The target is an Hpt domain-containing protein from an uncultured Eubacterium sp.

Target sequence: MQIKEFYGVIGSDYQKVFARLCSNAIITKFVKAFLQDESYCNFISEYKKGNLEDAFRAVHMFKGLCLNLGFENLSQSSIEITKALRGGKNDVTPQMIEKLTKDYNFVVENIKNIDD

Starting binder sequence: MEELEFSEEEEAKLEGMDNRELLEYLMSIAESPDFREKMKEASEEEVERVIRLIAMAAILMGEYDDYDEAEEIVEEEIERRRRRQ

All structures and outcomes described here are computed predictions, and none has been verified by measurement.

Applied to the starting binder, E11F is predicted to be detrimental to binding the target. The replacement exchanges an acidic side chain in helix 1 for an aromatic ring. Neither version settles into a reliable position on the target, so contacts cannot explain the difference. The starting design remains the incumbent.

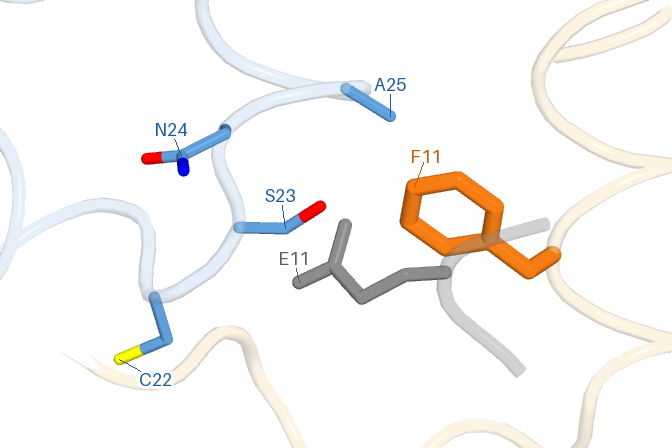
E11F near target C22, S23, N24 and A25, with the old side chain in gray, the new one in orange and target residues in blue. Dashes in these pictures mark polar contacts in a single prediction; a bond that most other predictions lack is treated as absent in the text.

The next round looks at F6L, in the binder's N-terminal loop. Predicted call: it reduces binding. Leucine keeps the position hydrophobic but gives up the ring. The binder's placement is uncertain with either residue, so no particular contact can be blamed, and F6 stays.

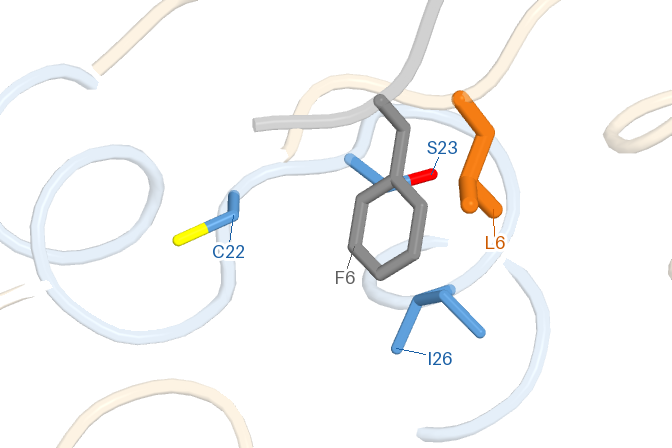
F6L near target C22, S23 and I26.

With L14I and N19L introduced together, the predicted affinity rises sharply, and the binder gains a well-defined position on the target. In helix 1, I14 rests against target A25 and I26, and its backbone hydrogen-bonds to target K29. In helix 2, L19 lies against target F30. A leucine plausibly suits that aromatic surface better than a polar asparagine, but this round cannot divide the credit. Both replacements go into the new incumbent.

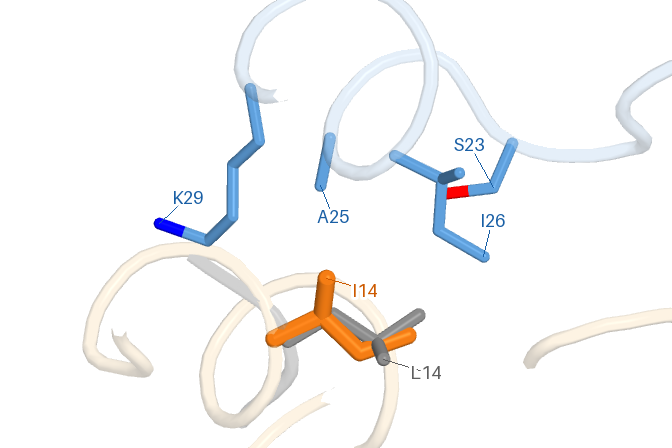
L14I with target S23, A25, I26 and K29.

R49L with M56D, both in helix 4, yields a binder predicted to be much looser. R49 lies against target R20 and C22, whereas L49 meets L21 and C22. M56 spans target F30, N68 and L69; D56 keeps F30, lets go of the others and forms a salt bridge with target R20. Binder R52 gains a hydrogen bond to the backbone of R20 but comes close to its like charge, and binder Y67 hydrogen-bonds to N68. The new polar contacts may not repay the cost of putting a carboxylate on a hydrophobic patch, though either replacement could contribute. Neither is kept.

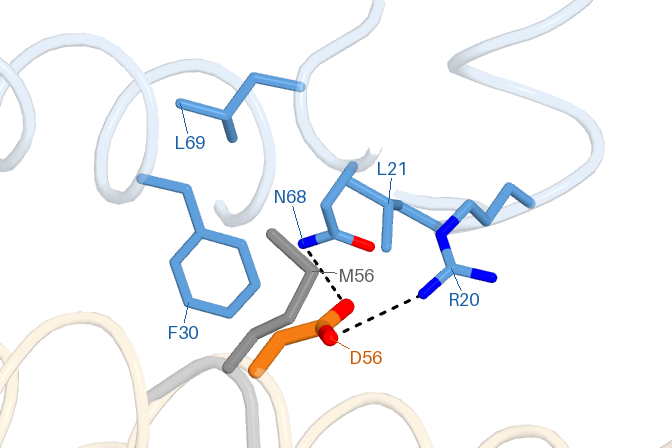
M56D with target R20, L21, F30, N68 and L69.

Applied to the incumbent, L60F is predicted to be about neutral for binding. This helix 4 leucine already sits against target F30, A33 and L65, and phenylalanine retains those neighbours while reaching F34. There appears to be room for a ring, but no clear reward for it. L60 stays.

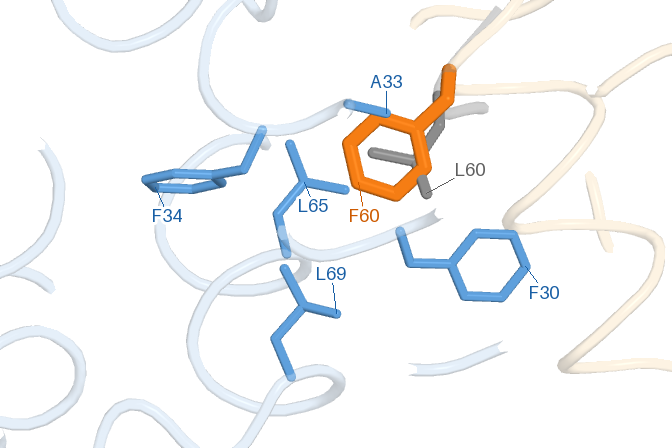
L60F with target F30, A33, F34, L65 and L69.

This round examines L19I. Predicted call: weaker binding. Isoleucine keeps the leucine's contact with target F30 and also touches K29, so no lost contact accounts for the result. Its branch next to the backbone may fit helix 2 or the face of F30 less comfortably. The incumbent retains L19.

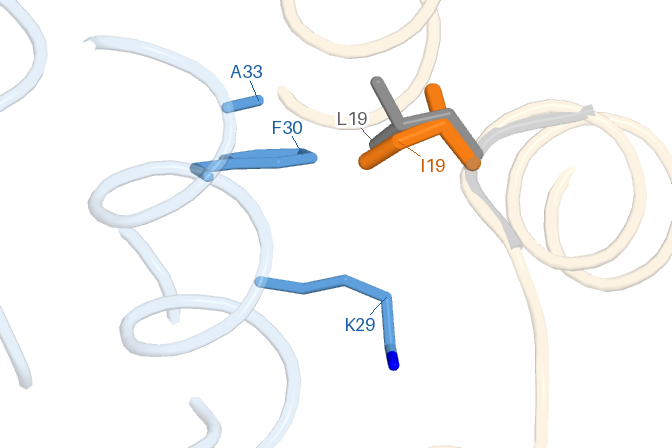
L19I with target K29, F30 and A33.

With F6Y and R49Q introduced, the modelled affinity falls. Y6 covers target C22, S23 and I26 just as F6 does, but nearby binder L4 loses its hold on C22. Q49 leaves target R20, stays on C22 and hydrogen-bonds to the backbone of A19. Elsewhere, binder D65 forms a salt bridge with target R57. The added hydroxyl may unsettle the binder's loop, although the two replacements cannot be judged separately here. Both are dropped.

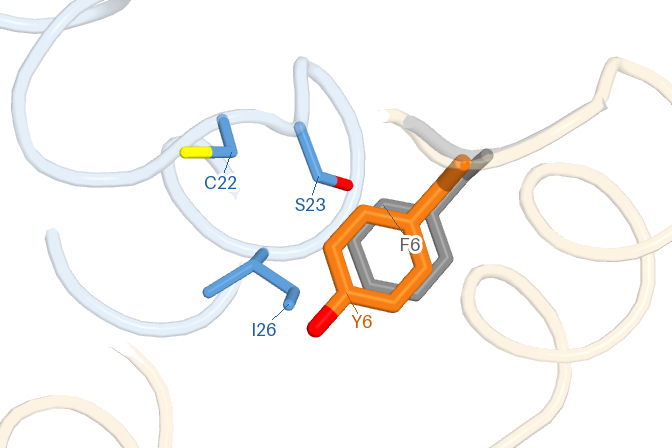
F6Y with target C22, S23 and I26.

L53F yields a much looser binder in the prediction. L53, in helix 4, nestles against target L21 and I26. Phenylalanine keeps these and reaches R20, but binder L4 comes off target C22 and binder Y67 comes off target M61. Losses at such separate sites suggest that the ring is too bulky and shifts the whole binder. L53 stays.

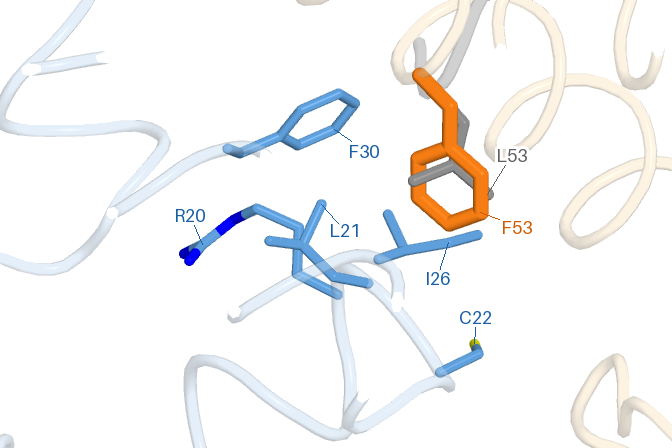
L53F with target R20, L21, C22, I26 and F30.

Applied to the incumbent, R49K is predicted to be beneficial for binding. Lysine preserves the contact with target C22, gives up the one with R20 and donates a hydrogen bond to the backbone of target A19. It probably helps to trade a bulky positive group lying against another arginine for a slimmer one with a backbone partner. Q49 makes a hydrogen bond to the same backbone in a design that fares worse, so that bond alone is no guarantee. K49 joins the incumbent.

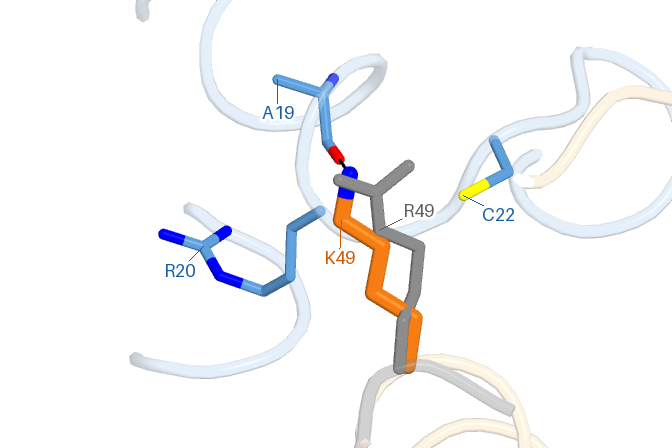
R49K with target A19, R20 and C22.

M56L comes under review next. Predicted call: essentially no change in binding. In the current incumbent, M56 touches target L21, F30, N68 and L69. The shorter leucine keeps only F30 and N68, while binder Y67 gains a hydrogen bond to the backbone of target L65. Hydrophobic cover over F30 may matter more than methionine's full reach, or the new bond may compensate. M56 is retained.

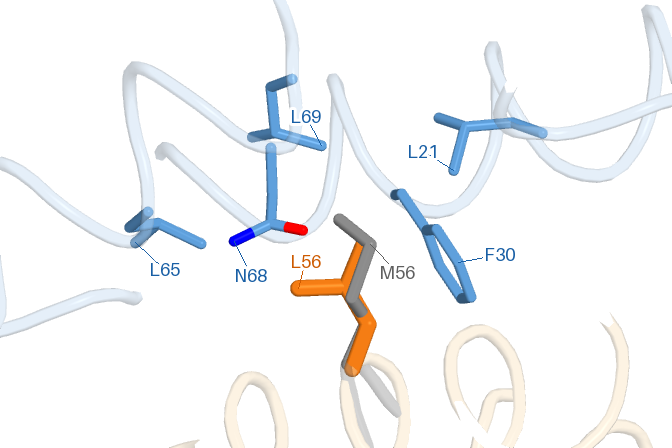
M56L with target L21, F30, L65, N68 and L69.

With L26M and L53W introduced, the predicted affinity drops steeply. Beforehand, binder L26 in helix 2 only grazes target I26, while binder L53 sits against L21 and I26. Afterwards, the binder has no dependable placement at all. Tryptophan is the likelier cause, since even phenylalanine is poorly tolerated at 53, but a contribution from M26 cannot be excluded. The incumbent is unchanged.

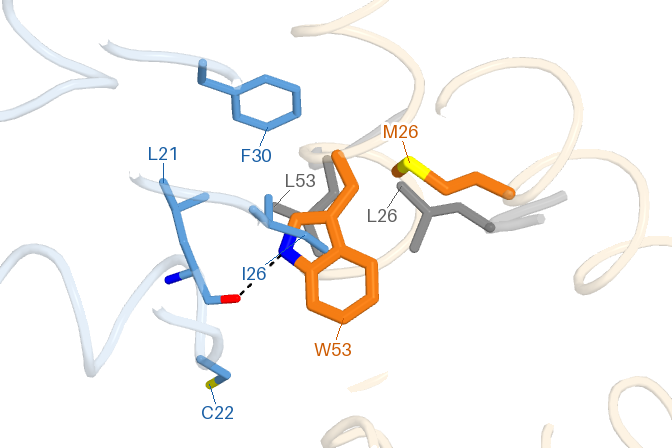
L53W and L26M near target L21, C22, I26 and F30.

L60F, now applied alongside K49, yields a binder predicted to be roughly equivalent to the incumbent. Once more the ring adds target F34 to the leucine's contacts with F30, A33 and L65. The agreement across both backgrounds suggests that this site, unlike position 53, can absorb extra bulk. L60 is kept.

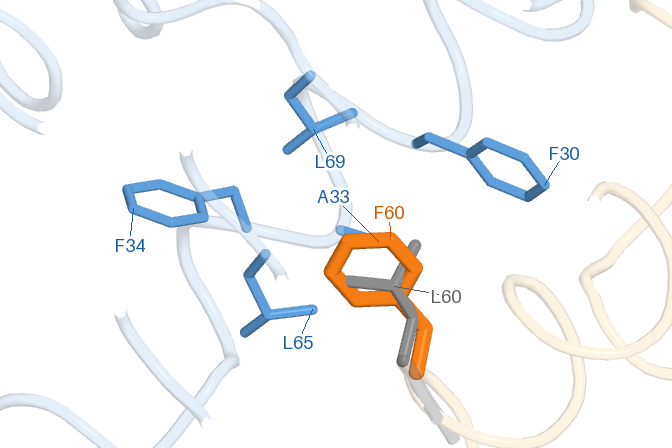
L60F with target F30, A33, F34, L65 and L69.

Applied to the binder's helix 4, M61A is predicted to be detrimental to binding. Neither methionine nor alanine makes a lasting contact with the target, so the interface offers no direct explanation. The long side chain may support the binder's own fold next to L60. Binder M61 stays.

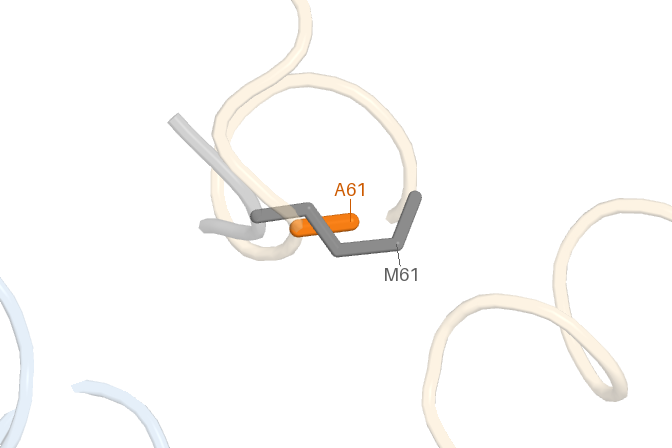
M61A in the binder, with no target residue close enough to be drawn.

The next round tests M56Q. Predicted call: it greatly reduces binding. Glutamine is similar to methionine in length but ends in a polar amide, and it keeps target F30 while losing L21, N68 and L69. Binder E11 also loses its hydrogen bond to the backbone of target N24, and binder R52 leaves R20. With leucine tolerated and the aspartate-containing design also faring badly, the likely requirement at 56 is hydrophobicity. The incumbent keeps M56.

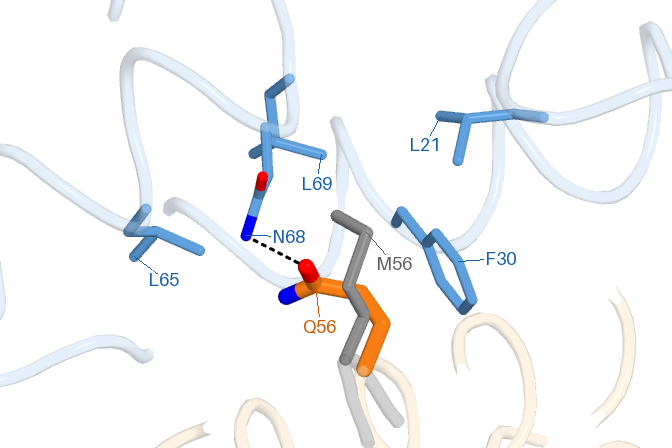
M56Q with target L21, F30, L65, N68 and L69.

With E11K and K49Q introduced, the computed affinity falls a long way. E11 lies against target S23 and hydrogen-bonds to it and to the backbone of N24 and A25. A carboxylate suits this spot because backbone NH groups at the start of a helix lack partners within it. Lysine cannot accept such bonds, and K11 makes no stable contact. Q49 stays on target C22 but lacks the lysine's bond to A19.

The surroundings shift too: binder F6 leaves target C22 and S23, and I14 leaves A25. New contacts appear from binder E3 to target F18 and from L19 to A33, along with a backbone hydrogen bond between L4 and C22. The charge reversal is a plausible main cause, but it is not isolated. Neither replacement is carried forward.

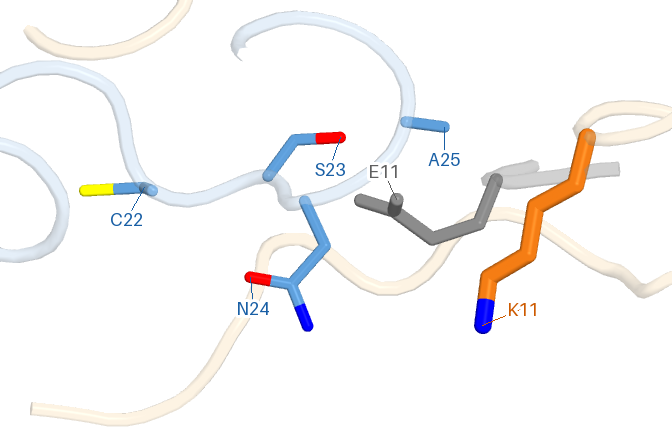
E11K with target C22, S23, N24 and A25.

F6Y with D18H yields a far looser binder in the model. Y6 again keeps the phenylalanine's contacts with target C22, S23 and I26, and binder L4 again slips off C22. D18, in the loop before helix 2, only brushes target K29, and H18 has no persistent contact. Removing a negative charge near that lysine could cost some attraction. Both designs carrying Y6 fare worse, which casts suspicion on it, but it is never tested alone. The incumbent stands.

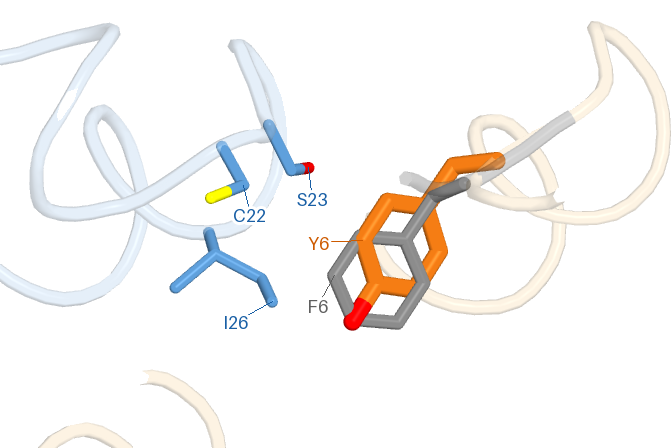
F6Y with target C22, S23 and I26.

Applied to the binder's helix 2, L23F is predicted to be roughly neutral for binding. Neither side chain engages the target consistently, and the binder seems to accommodate the larger one without consequence for the interface. L23 is retained.

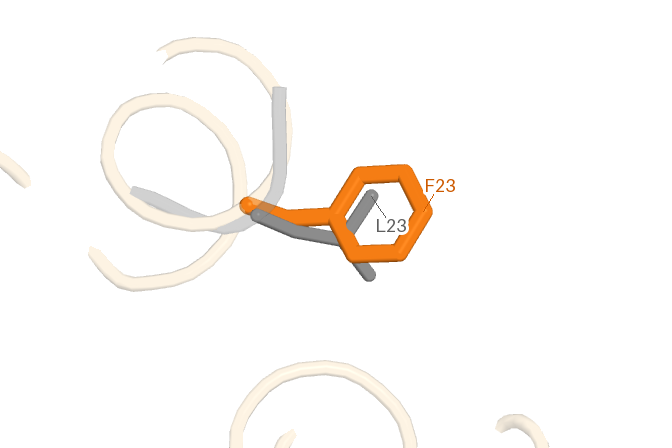
L23F in the binder, with no target residue near enough to be shown.

This round considers E15D, in helix 1. Predicted call: binding is about the same. Both residues hydrogen-bond to target K29 through their backbone, so shortening the side chain while keeping its charge would be expected to matter little. E15 stays.

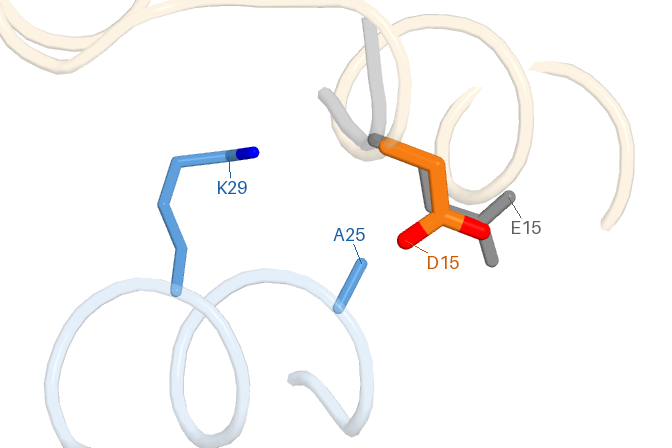
E15D with target A25 and K29.

The best design overall carries L14I, N19L and R49K. It has a confidently modelled interface and is predicted to bind far better than the starting design.

Final binder sequence: MEELEFSEEEEAKIEGMDLRELLEYLMSIAESPDFREKMKEASEEEVEKVIRLIAMAAILMGEYDDYDEAEEIVEEEIERRRRRQ

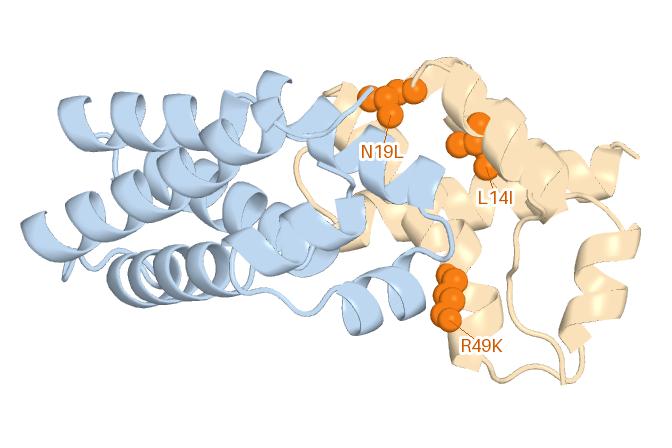
The whole final complex, with the target in pale blue, the binder in pale orange and the side chains that differ from the start as orange spheres.

The predictions favor a binder that covers the target's hydrophobic surface around L21, I26 and F30 with moderately sized nonpolar side chains. Binder I14 and L19 together establish that interface, with leucine preferred to isoleucine at 19, and L22 and A57 add to the cover. Position 53 favors leucine over a large ring. Position 56 accepts methionine or leucine, and 60 accepts leucine or phenylalanine. At the edges, binder L4 and F6 meet target C22, while I59 and Y67 meet target M61.

Around that core, the favored polar contacts often involve backbone atoms. Glutamate at 11 caps the target helix beginning at N24, lysine at 49 reaches the backbone of target A19, and the binder's own backbone at 14, 15 and 17 engages target K29.

The predictions argue against aromatic bulk at 53, polar side chains at 56 and trimming binder M61 to alanine. Less firmly, they discourage replacing F6 or E11, or putting glutamine at 49. An added contact or salt bridge is not by itself a sign of better predicted binding, particularly when existing contacts are lost along with it.